# Shaping a nanobody against a Bacteroidota CoA-binding protein

The target, a CoA-binding protein from Bacteroidota (possibly one domain of it): MNKMTNKVTLVVGASINEIRYSNMAVKLLTNYGHSVYAYAVKIGKIDNIEIMTQWPANGSIDTVTMYVGVQRQFDLYDKIIELKPRRIIFNPGTENTELANILISENIEVVINCSLVMLRGGIY

The starting binder, a nanobody: QVQLQESGGGLVQAGGSLRLSCAASGSIPSIAFVGWYRQAPGKQREFVAISLGVVSNYAGSVKGRFTISRDNAKNTVYLQMNSLEPEDTAVYYCNVDILLKEYWGQGTQVTVSA

Predicted starting complex, target first:
Amino acid sequence: MNKMTNKVTLVVGASINEIRYSNMAVKLLTNYGHSVYAYAVKIGKIDNIEIMTQWPANGSIDTVTMYVGVQRQFDLYDKIIELKPRRIIFNPGTENTELANILISENIEVVINCSLVMLRGGIY
Amino acid sequence: QVQLQESGGGLVQAGGSLRLSCAASGSIPSIAFVGWYRQAPGKQREFVAISLGVVSNYAGSVKGRFTISRDNAKNTVYLQMNSLEPEDTAVYYCNVDILLKEYWGQGTQVTVSA
Repeated sequence: MNKMTNKVTLVVGASINEIRYSNMAVKLLTNYGHSVYAYAVKIGKIDNIEIMTQWPANGSIDTVTMYVGVQRQFDLYDKIIELKPRRIIFNPGTENTELANILISENIEVVINCSLVMLRGGIY
Repeated sequence: QVQLQESGGGLVQAGGSLRLSCAASGSIPSIAFVGWYRQAPGKQREFVAISLGVVSNYAGSVKGRFTISRDNAKNTVYLQMNSLEPEDTAVYYCNVDILLKEYWGQGTQVTVSA
């Protein structure tokens, strides 16, 4: 397995529940050598990664991987725009055409895929 | 703990089809990754296909020709290979990943003649 370029990733909707895809994402991203910030409405810890309720600093994130549904995304629109990630990945069940169109107009790449599958398939 | 056995390989002419099967010794949880990798002589093992839930991803060289699927009632993973090319010749390996622990099959040979 090649070490990939570190794509500093914000996992939105991280969970301590090991059978949740967002939990697996934090673990897999870390295993592939990416720096991971985990964000959720409730604090917690996944291995050595703290789940924080505070949004990260602007310019600190390459990739946002979305694990919350459309209703919970509304409060994040401006935060994602100000964060200025290179891209956002909408995982299954999180697709949001409105936000996607806004982010495209802000020159943020929009990916509709599964971060876990992208990691295992070598296209992350 | 989980044992995987591939079958369905063989010799086929270019343009033909094969369906590979991978039988698991026990249940494959719905949260498991299932996948196929291949290794041609003198080359490193390379990614072919992977599935998690309803999402699948394929190597560029096989996209549109190969389809991964699974039958949970039979604890079996499939790879449907259509429009086969000589470059698809390899040993094909089944892979299952349960909570980031990987299990591998012994492989099945696929040979595509011109």

The site includes the target's helical residues Tyr21, Met24, Lys27, Leu116, Val117, Arg120 and Gly121, with Ile19 and Cys114 in loops. Nanobody numbering is sequential along the chain. All structures and outcomes here are computed predictions, untested by experiment.

Each design is built from and compared with the best so far, called the reference. Replacements are always in the binder, and the residues they touch belong to the target.

## Asp97Asn

Asp97, in CDR3, packs against Arg120 and forms a salt bridge with it. Can a neutral amide stand in?

The design ranks far worse, with no reliable pose predicted. Asparagine keeps the shape, so the missing charge is the likely cause.

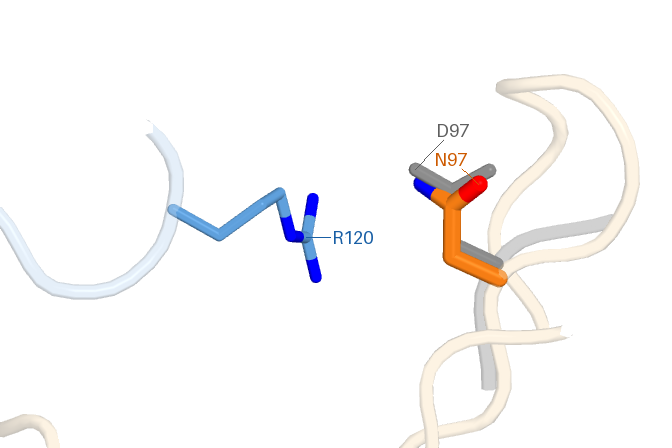
Asp97Asn beside Arg120, with the old side chain gray, the new one orange and target residues blue. Each close-up shows one of several predicted models, with close polar atoms joined by dashes; the text goes by what most predictions agree on, which may be fewer bonds.

## Phe33Tyr

Phe33, in CDR1, rests on Leu116 and Arg120. What does an added hydroxyl do?

This design ranks worse and has no dependable pose. The hydroxyl may be hard to accommodate against a largely nonpolar patch.

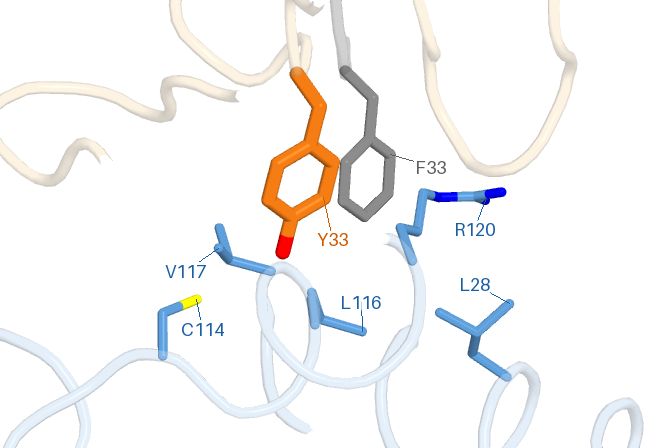
Phe33Tyr near Leu116, Val117 and Arg120.

## Glu102Gln

Glu102, in CDR3, also forms a salt bridge with Arg120. What happens without this charge?

The design ranks better, and Gln102 is carried forward. It only grazes Arg120, and the binder's Asn95 loses its hydrogen bond there, but Leu52 gains Val117 and Leu100 gains Met24. Perhaps releasing the arginine lets the nonpolar surfaces settle together.

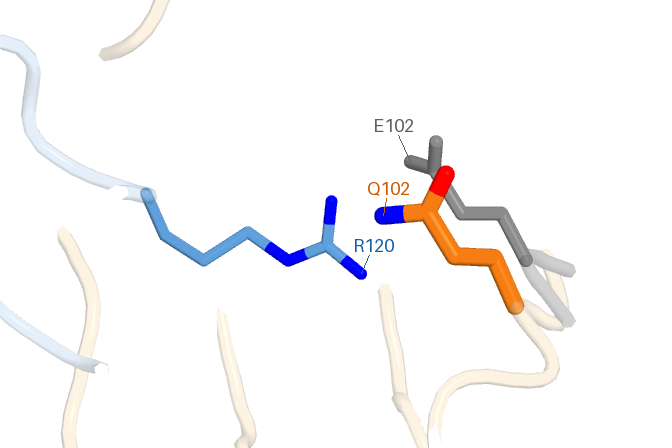
Glu102Gln beside Arg120.

## Leu52Asp + Asn57Val + Leu99Asn

In CDR2, Leu52 touches Tyr21, Leu116 and Val117, and Asn57 touches Val117 and Ile123. Leu99, in CDR3, meets Ile19. How does rearranging their polarity play out?

It ranks far worse, and the binder cannot be placed with confidence. Losing nonpolar packing could be responsible, but no single replacement can be blamed.

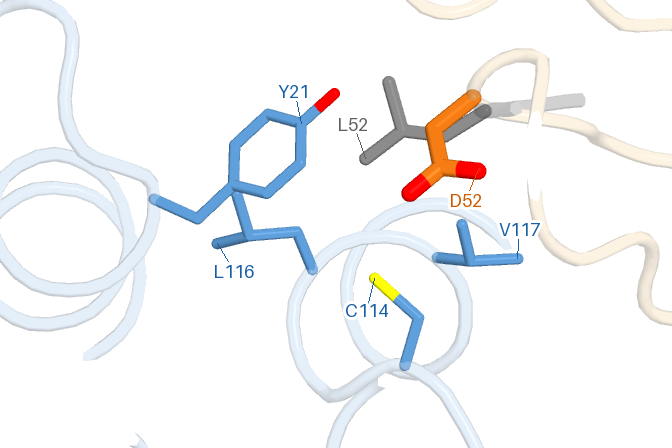
Leu52Asp near Tyr21, Cys114, Leu116 and Val117.

## Phe33Leu + Val55Phe + Asn57Val

Phe33 now lies against Leu116, Val117 and Arg120. In CDR2, Val55 touches Cys114 and Val117, while Asn57 touches Val117 and Ile123. How does an all-hydrophobic set fare?

It ranks better and becomes the reference. Leu33 and Val57 keep their predecessors' partners, while Phe55 spreads over Pro92, Ile112, Asn113 and Cys114. Leu99 gains Met24 and Leu100 gains Leu28, though Leu52 leaves Leu116 and Val117. Broader nonpolar coverage plausibly helps, with credit belonging to the set.

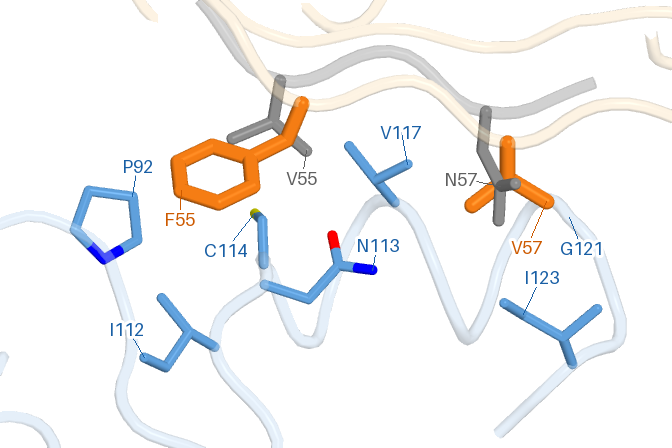
Val55Phe and Asn57Val near Pro92, Ile112, Cys114, Val117 and Ile123.

## Ser30Met

Ser30, in CDR1, just brushes Tyr21. Does a longer side chain matter?

The ranking is about the same, so serine stays. Methionine also only brushes Tyr21, suggesting a peripheral position.

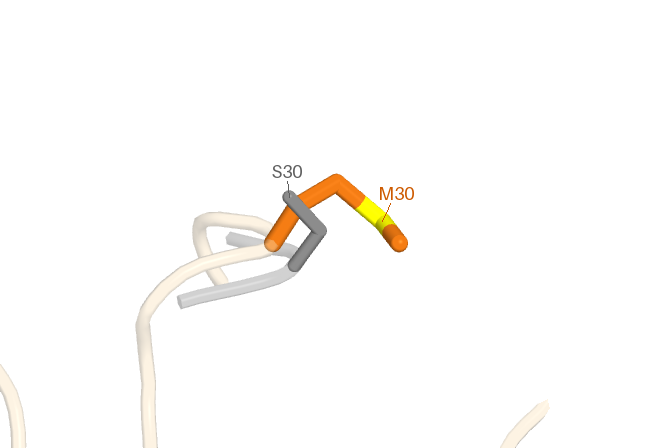
Ser30Met, with no target residue close enough to be drawn.

## Ala32Ser + Phe55Val + Leu99Asn

Ala32, in CDR1, has no steady partner. Phe55 covers Pro92 and Ile112 through Cys114, and Leu99 touches Ile19 and Met24. What follows from these smaller or more polar side chains?

The result ranks far worse. Val55 keeps only Pro92, and neither Ser32 nor Asn99 makes steady contact. Val57 loses Ile123 and Leu100 loses Met24. This thinner packing probably outweighs Leu52's return to Leu116 and a new hydrogen bond from the binder's Tyr37 to the Arg120 backbone.

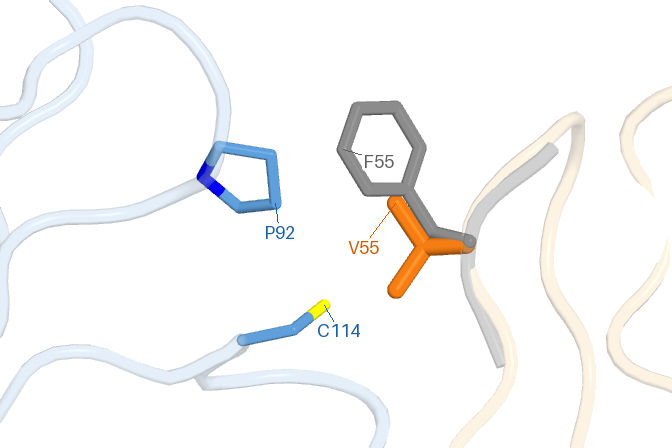
Phe55Val near Pro92 and Cys114, with the old binder laid onto the new pose.

## Leu33Tyr

Leu33 sits against Leu116, Val117 and Arg120. How does tyrosine fit in this setting?

The design ranks far worse. Tyr33 touches Cys114 and Leu116, giving up Val117 and Arg120. Ile31 gains Ile19 and Met24, but Phe55 loses Ile112. The bulky, polar-tipped ring seems to shift the interface.

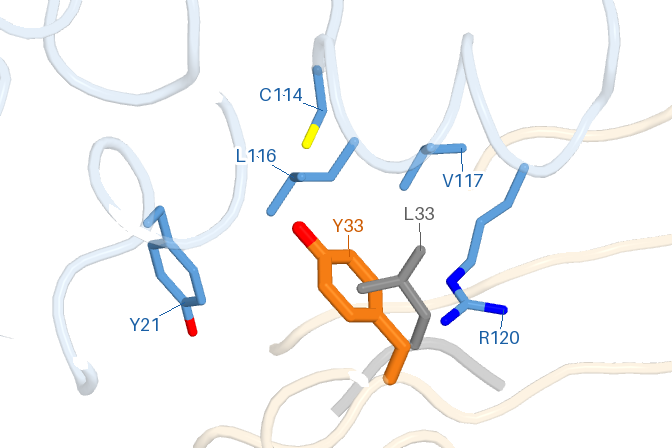
Leu33Tyr among Tyr21, Cys114, Leu116, Val117 and Arg120.

## Leu33Glu

Leu33's partners include the positive Arg120, alongside Leu116 and Val117. Does an acid belong here?

With glutamate the design ranks far worse, and no trustworthy pose emerges. Burying a charge against nonpolar side chains likely costs more than the arginine can repay.

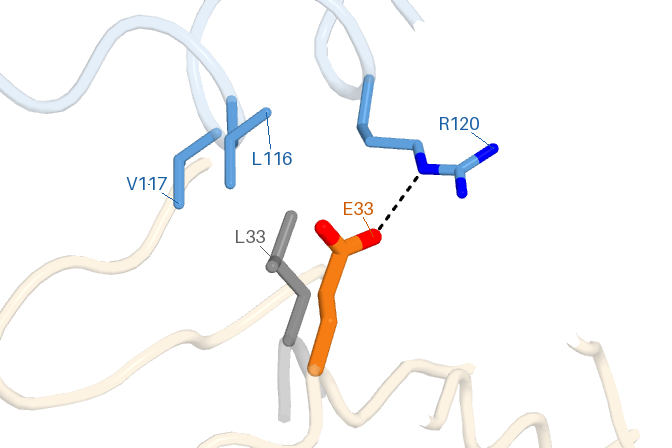
Leu33Glu near Leu116, Val117 and Arg120.

## Leu52Asp

In the reference, Leu52 packs only against Tyr21. What does aspartate do on its own?

This design ranks better, and Asp52 is kept. It lies against Cys114 and Val117, while the Ile31 backbone gains a hydrogen bond to Tyr21 and Leu33 loses Arg120. No salt bridge explains the gain; removing leucine may let Tyr21 settle against CDR1. The earlier combination containing Asp52 was evidently a poor guide to its effect here.

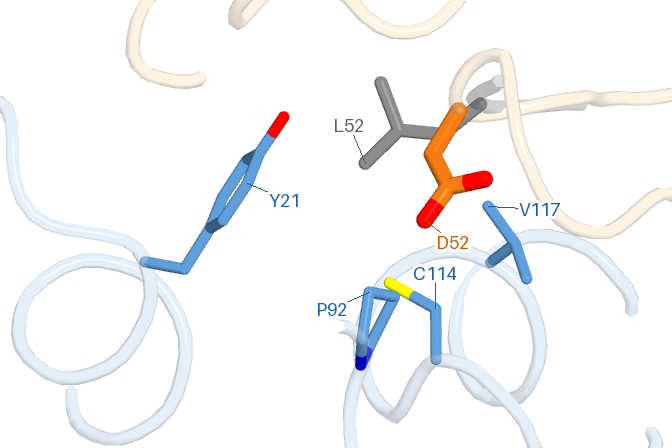
Leu52Asp near Tyr21, Pro92, Cys114 and Val117.

## Asp52Glu

Asp52 contacts Cys114 and Val117. Does the acid's length matter?

The ranking hardly moves, and aspartate stays. Glu52 touches the same residues, so there appears to be room for either.

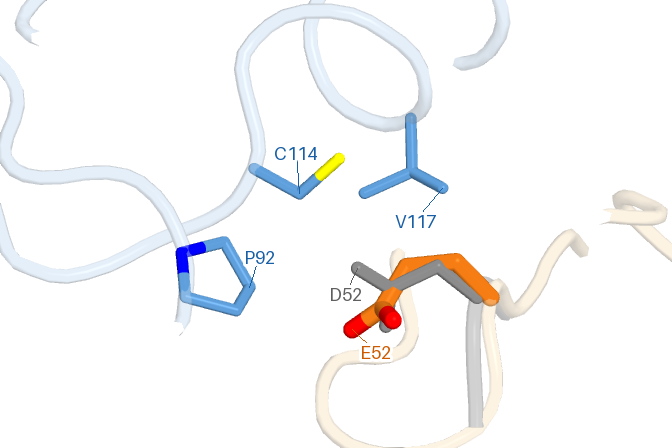
Asp52Glu near Pro92, Cys114 and Val117.

## Ile31Asn + Ala32Ser + Phe55Val

Ile31, in CDR1, packs on Ile19, Tyr21 and Met24, with its backbone hydrogen-bonded to Tyr21. Ala32 has no steady partner, and Phe55 spans Pro92 and Ile112 through Cys114. What comes of a more polar CDR1 and a smaller residue 55?

The design ranks about level, leaving the reference in place. Asn31 packs on Tyr21 and hydrogen-bonds to the Ile19 backbone, Ser32 skims Tyr21, and Val55 keeps Asn113 and Cys114. Val57 loses Gly121, while the Leu100 backbone gains a hydrogen bond to Arg120. New polar contacts may offset the lost packing.

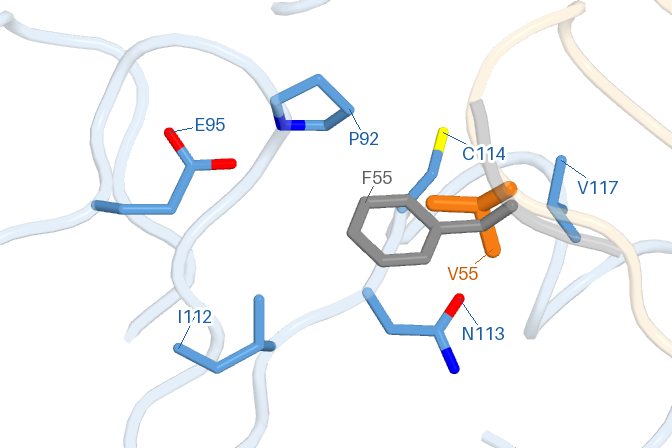
Phe55Val near Pro92, Ile112, Asn113 and Cys114.

## Leu33Val + Phe55Leu + Leu100Ile

Leu33 touches Leu116, Phe55 covers Pro92 and Ile112 through Cys114, and Leu100, in CDR3, lies along Met24, Lys27 and Leu28. Are other hydrophobic shapes equivalent?

Together they rank far worse, leaving the pose uncertain. Shape seems to matter as well as hydrophobicity, though the individual effects cannot be separated.

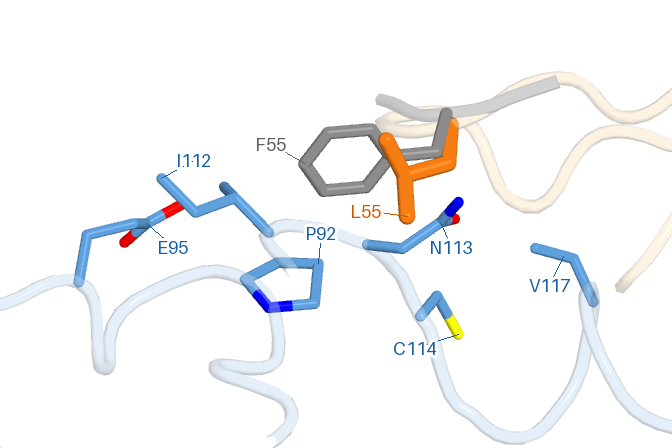
Phe55Leu near Pro92, Ile112, Asn113 and Cys114, with the variant laid onto the earlier design's pose.

## Leu33Glu

With Asp52 present, Leu33 packs only on Leu116. How does glutamate fare now?

Again the design ranks far worse, without a credible pose. The position still appears to need a nonpolar side chain.

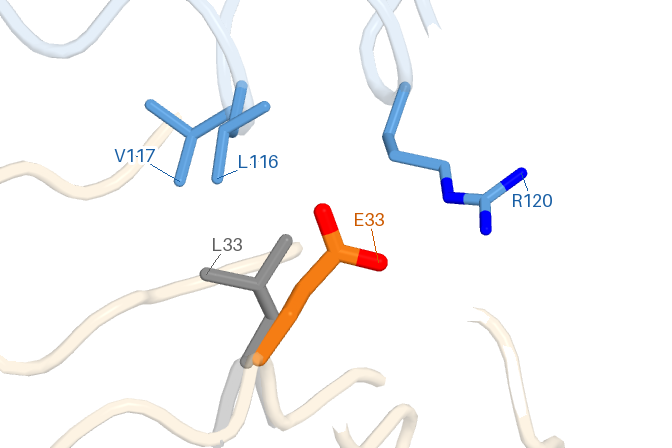
Leu33Glu near Leu116, Val117 and Arg120, with the variant laid onto the earlier design's pose.

## Phe55Leu

Phe55 contacts Pro92, Ile112, Asn113 and Cys114. Can leucine do the same job when nothing else changes?

It ranks worse. Leu55 misses Ile112, and Val57 loses Gly121. The ring's reach probably helps, although valine was tolerated alongside Asn31 and Ser32.

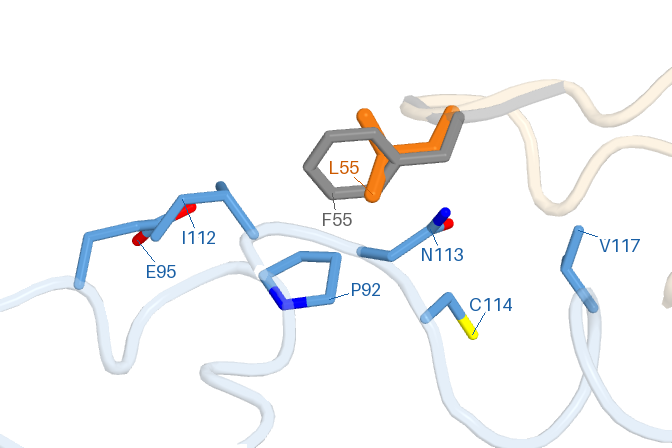
Phe55Leu near Pro92, Ile112, Asn113 and Cys114.

## Ile31Tyr + Leu33Asn + Val54Phe

Ile31 touches Ile19, Tyr21 and Met24, Leu33 touches Leu116, and Val54, in CDR2, touches Pro92. What do two rings and an amide bring?

The combination ranks far worse. Tyr31 retains its packing and backbone hydrogen bond with Tyr21 but loses Ile19 and Met24. Asn33 scarcely reaches Leu116 and Val117, and Phe54 still meets only Pro92. Poorer CDR1 packing is a likely cause, though no replacement is isolated.

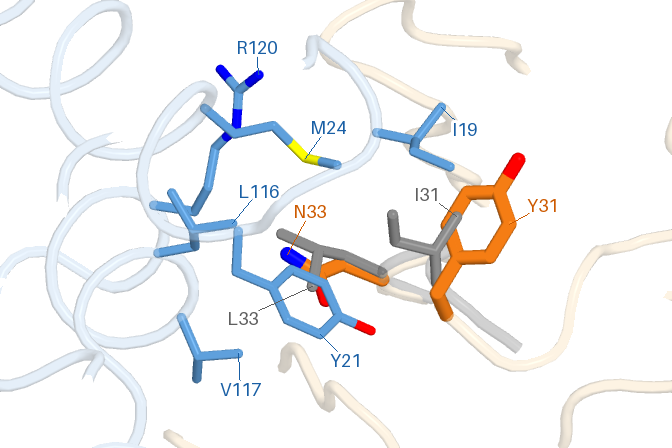
Ile31Tyr and Leu33Asn near Ile19, Tyr21, Met24 and Leu116.

## Asp97Gly

Asp97 still forms its salt bridge with Arg120. Does the reshaped interface depend on it?

The glycine design ranks far worse and has no convincing pose. As with asparagine, losing the charge pair is the simplest explanation.

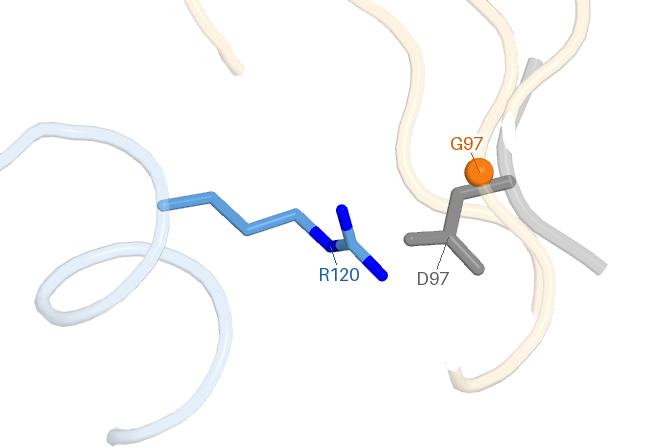
Asp97Gly beside Arg120.

## Leu99Ile

Leu99 packs against Ile19 and Met24. What does moving its branch point do?

The two rank about equally, so leucine remains. Ile99 keeps Met24 and trades Ile19 for Glu18, suggesting some freedom of shape here.

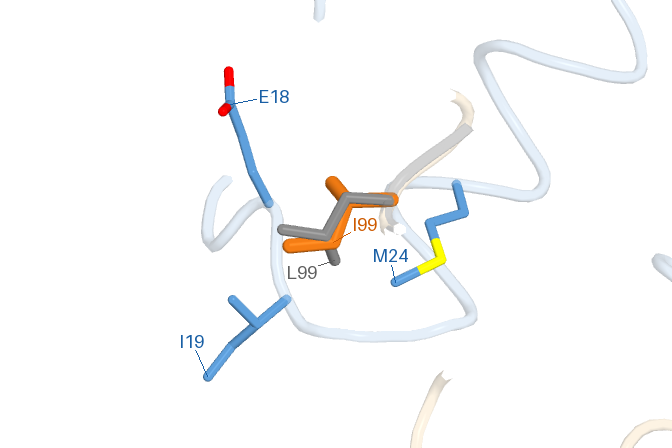
Leu99Ile near Glu18, Ile19 and Met24.

## What this target wants from a binder

The best design carries Phe33Leu + Leu52Asp + Val55Phe + Asn57Val + Glu102Gln. It ranks far better than the start, and its interface is predicted with confidence.

Its sequence: QVQLQESGGGLVQAGGSLRLSCAASGSIPSIALVGWYRQAPGKQREFVAISDGVFSVYAGSVKGRFTISRDNAKNTVYLQMNSLEPEDTAVYYCNVDILLKQYWGQGTQVTVSA

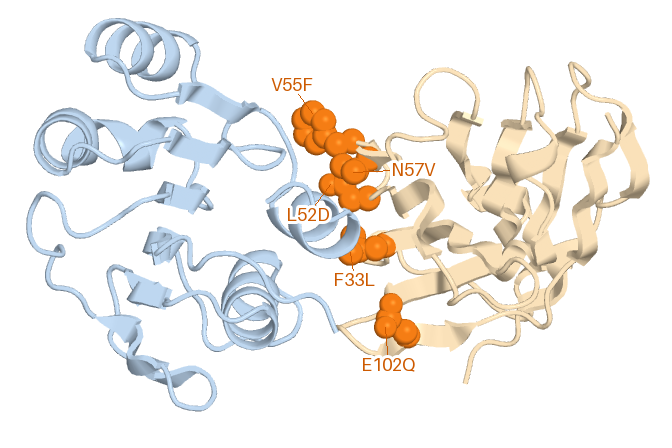
The whole final complex, with the target pale blue, the binder pale orange and side chains that differ from the start as orange spheres.

The predictions favor a salt bridge from the binder's Asp97 to the target's Arg120, surrounded by well-fitted nonpolar packing. At binder position 102, neutral glutamine is preferred to another acid.

Near the target's Leu116 and Val117, they favor leucine at 33 and either aspartate or glutamate at 52, with Val57 extending to Gly121 and Ile123. Phenylalanine at 55 covers Pro92 and Ile112 through Cys114 better than leucine does. Across the site, the binder's Ile31, Leu99 and Leu100 cover the target's Ile19, Tyr21, Met24, Lys27 and Leu28. Isoleucine serves equally at 99, and position 30 appears to contribute little.

The predictions argue against removing the charge at 97 and against tyrosine or glutamate at 33. Asparagine at 33 or 99 and valine at 33 are also suspect, though they appear only in combinations.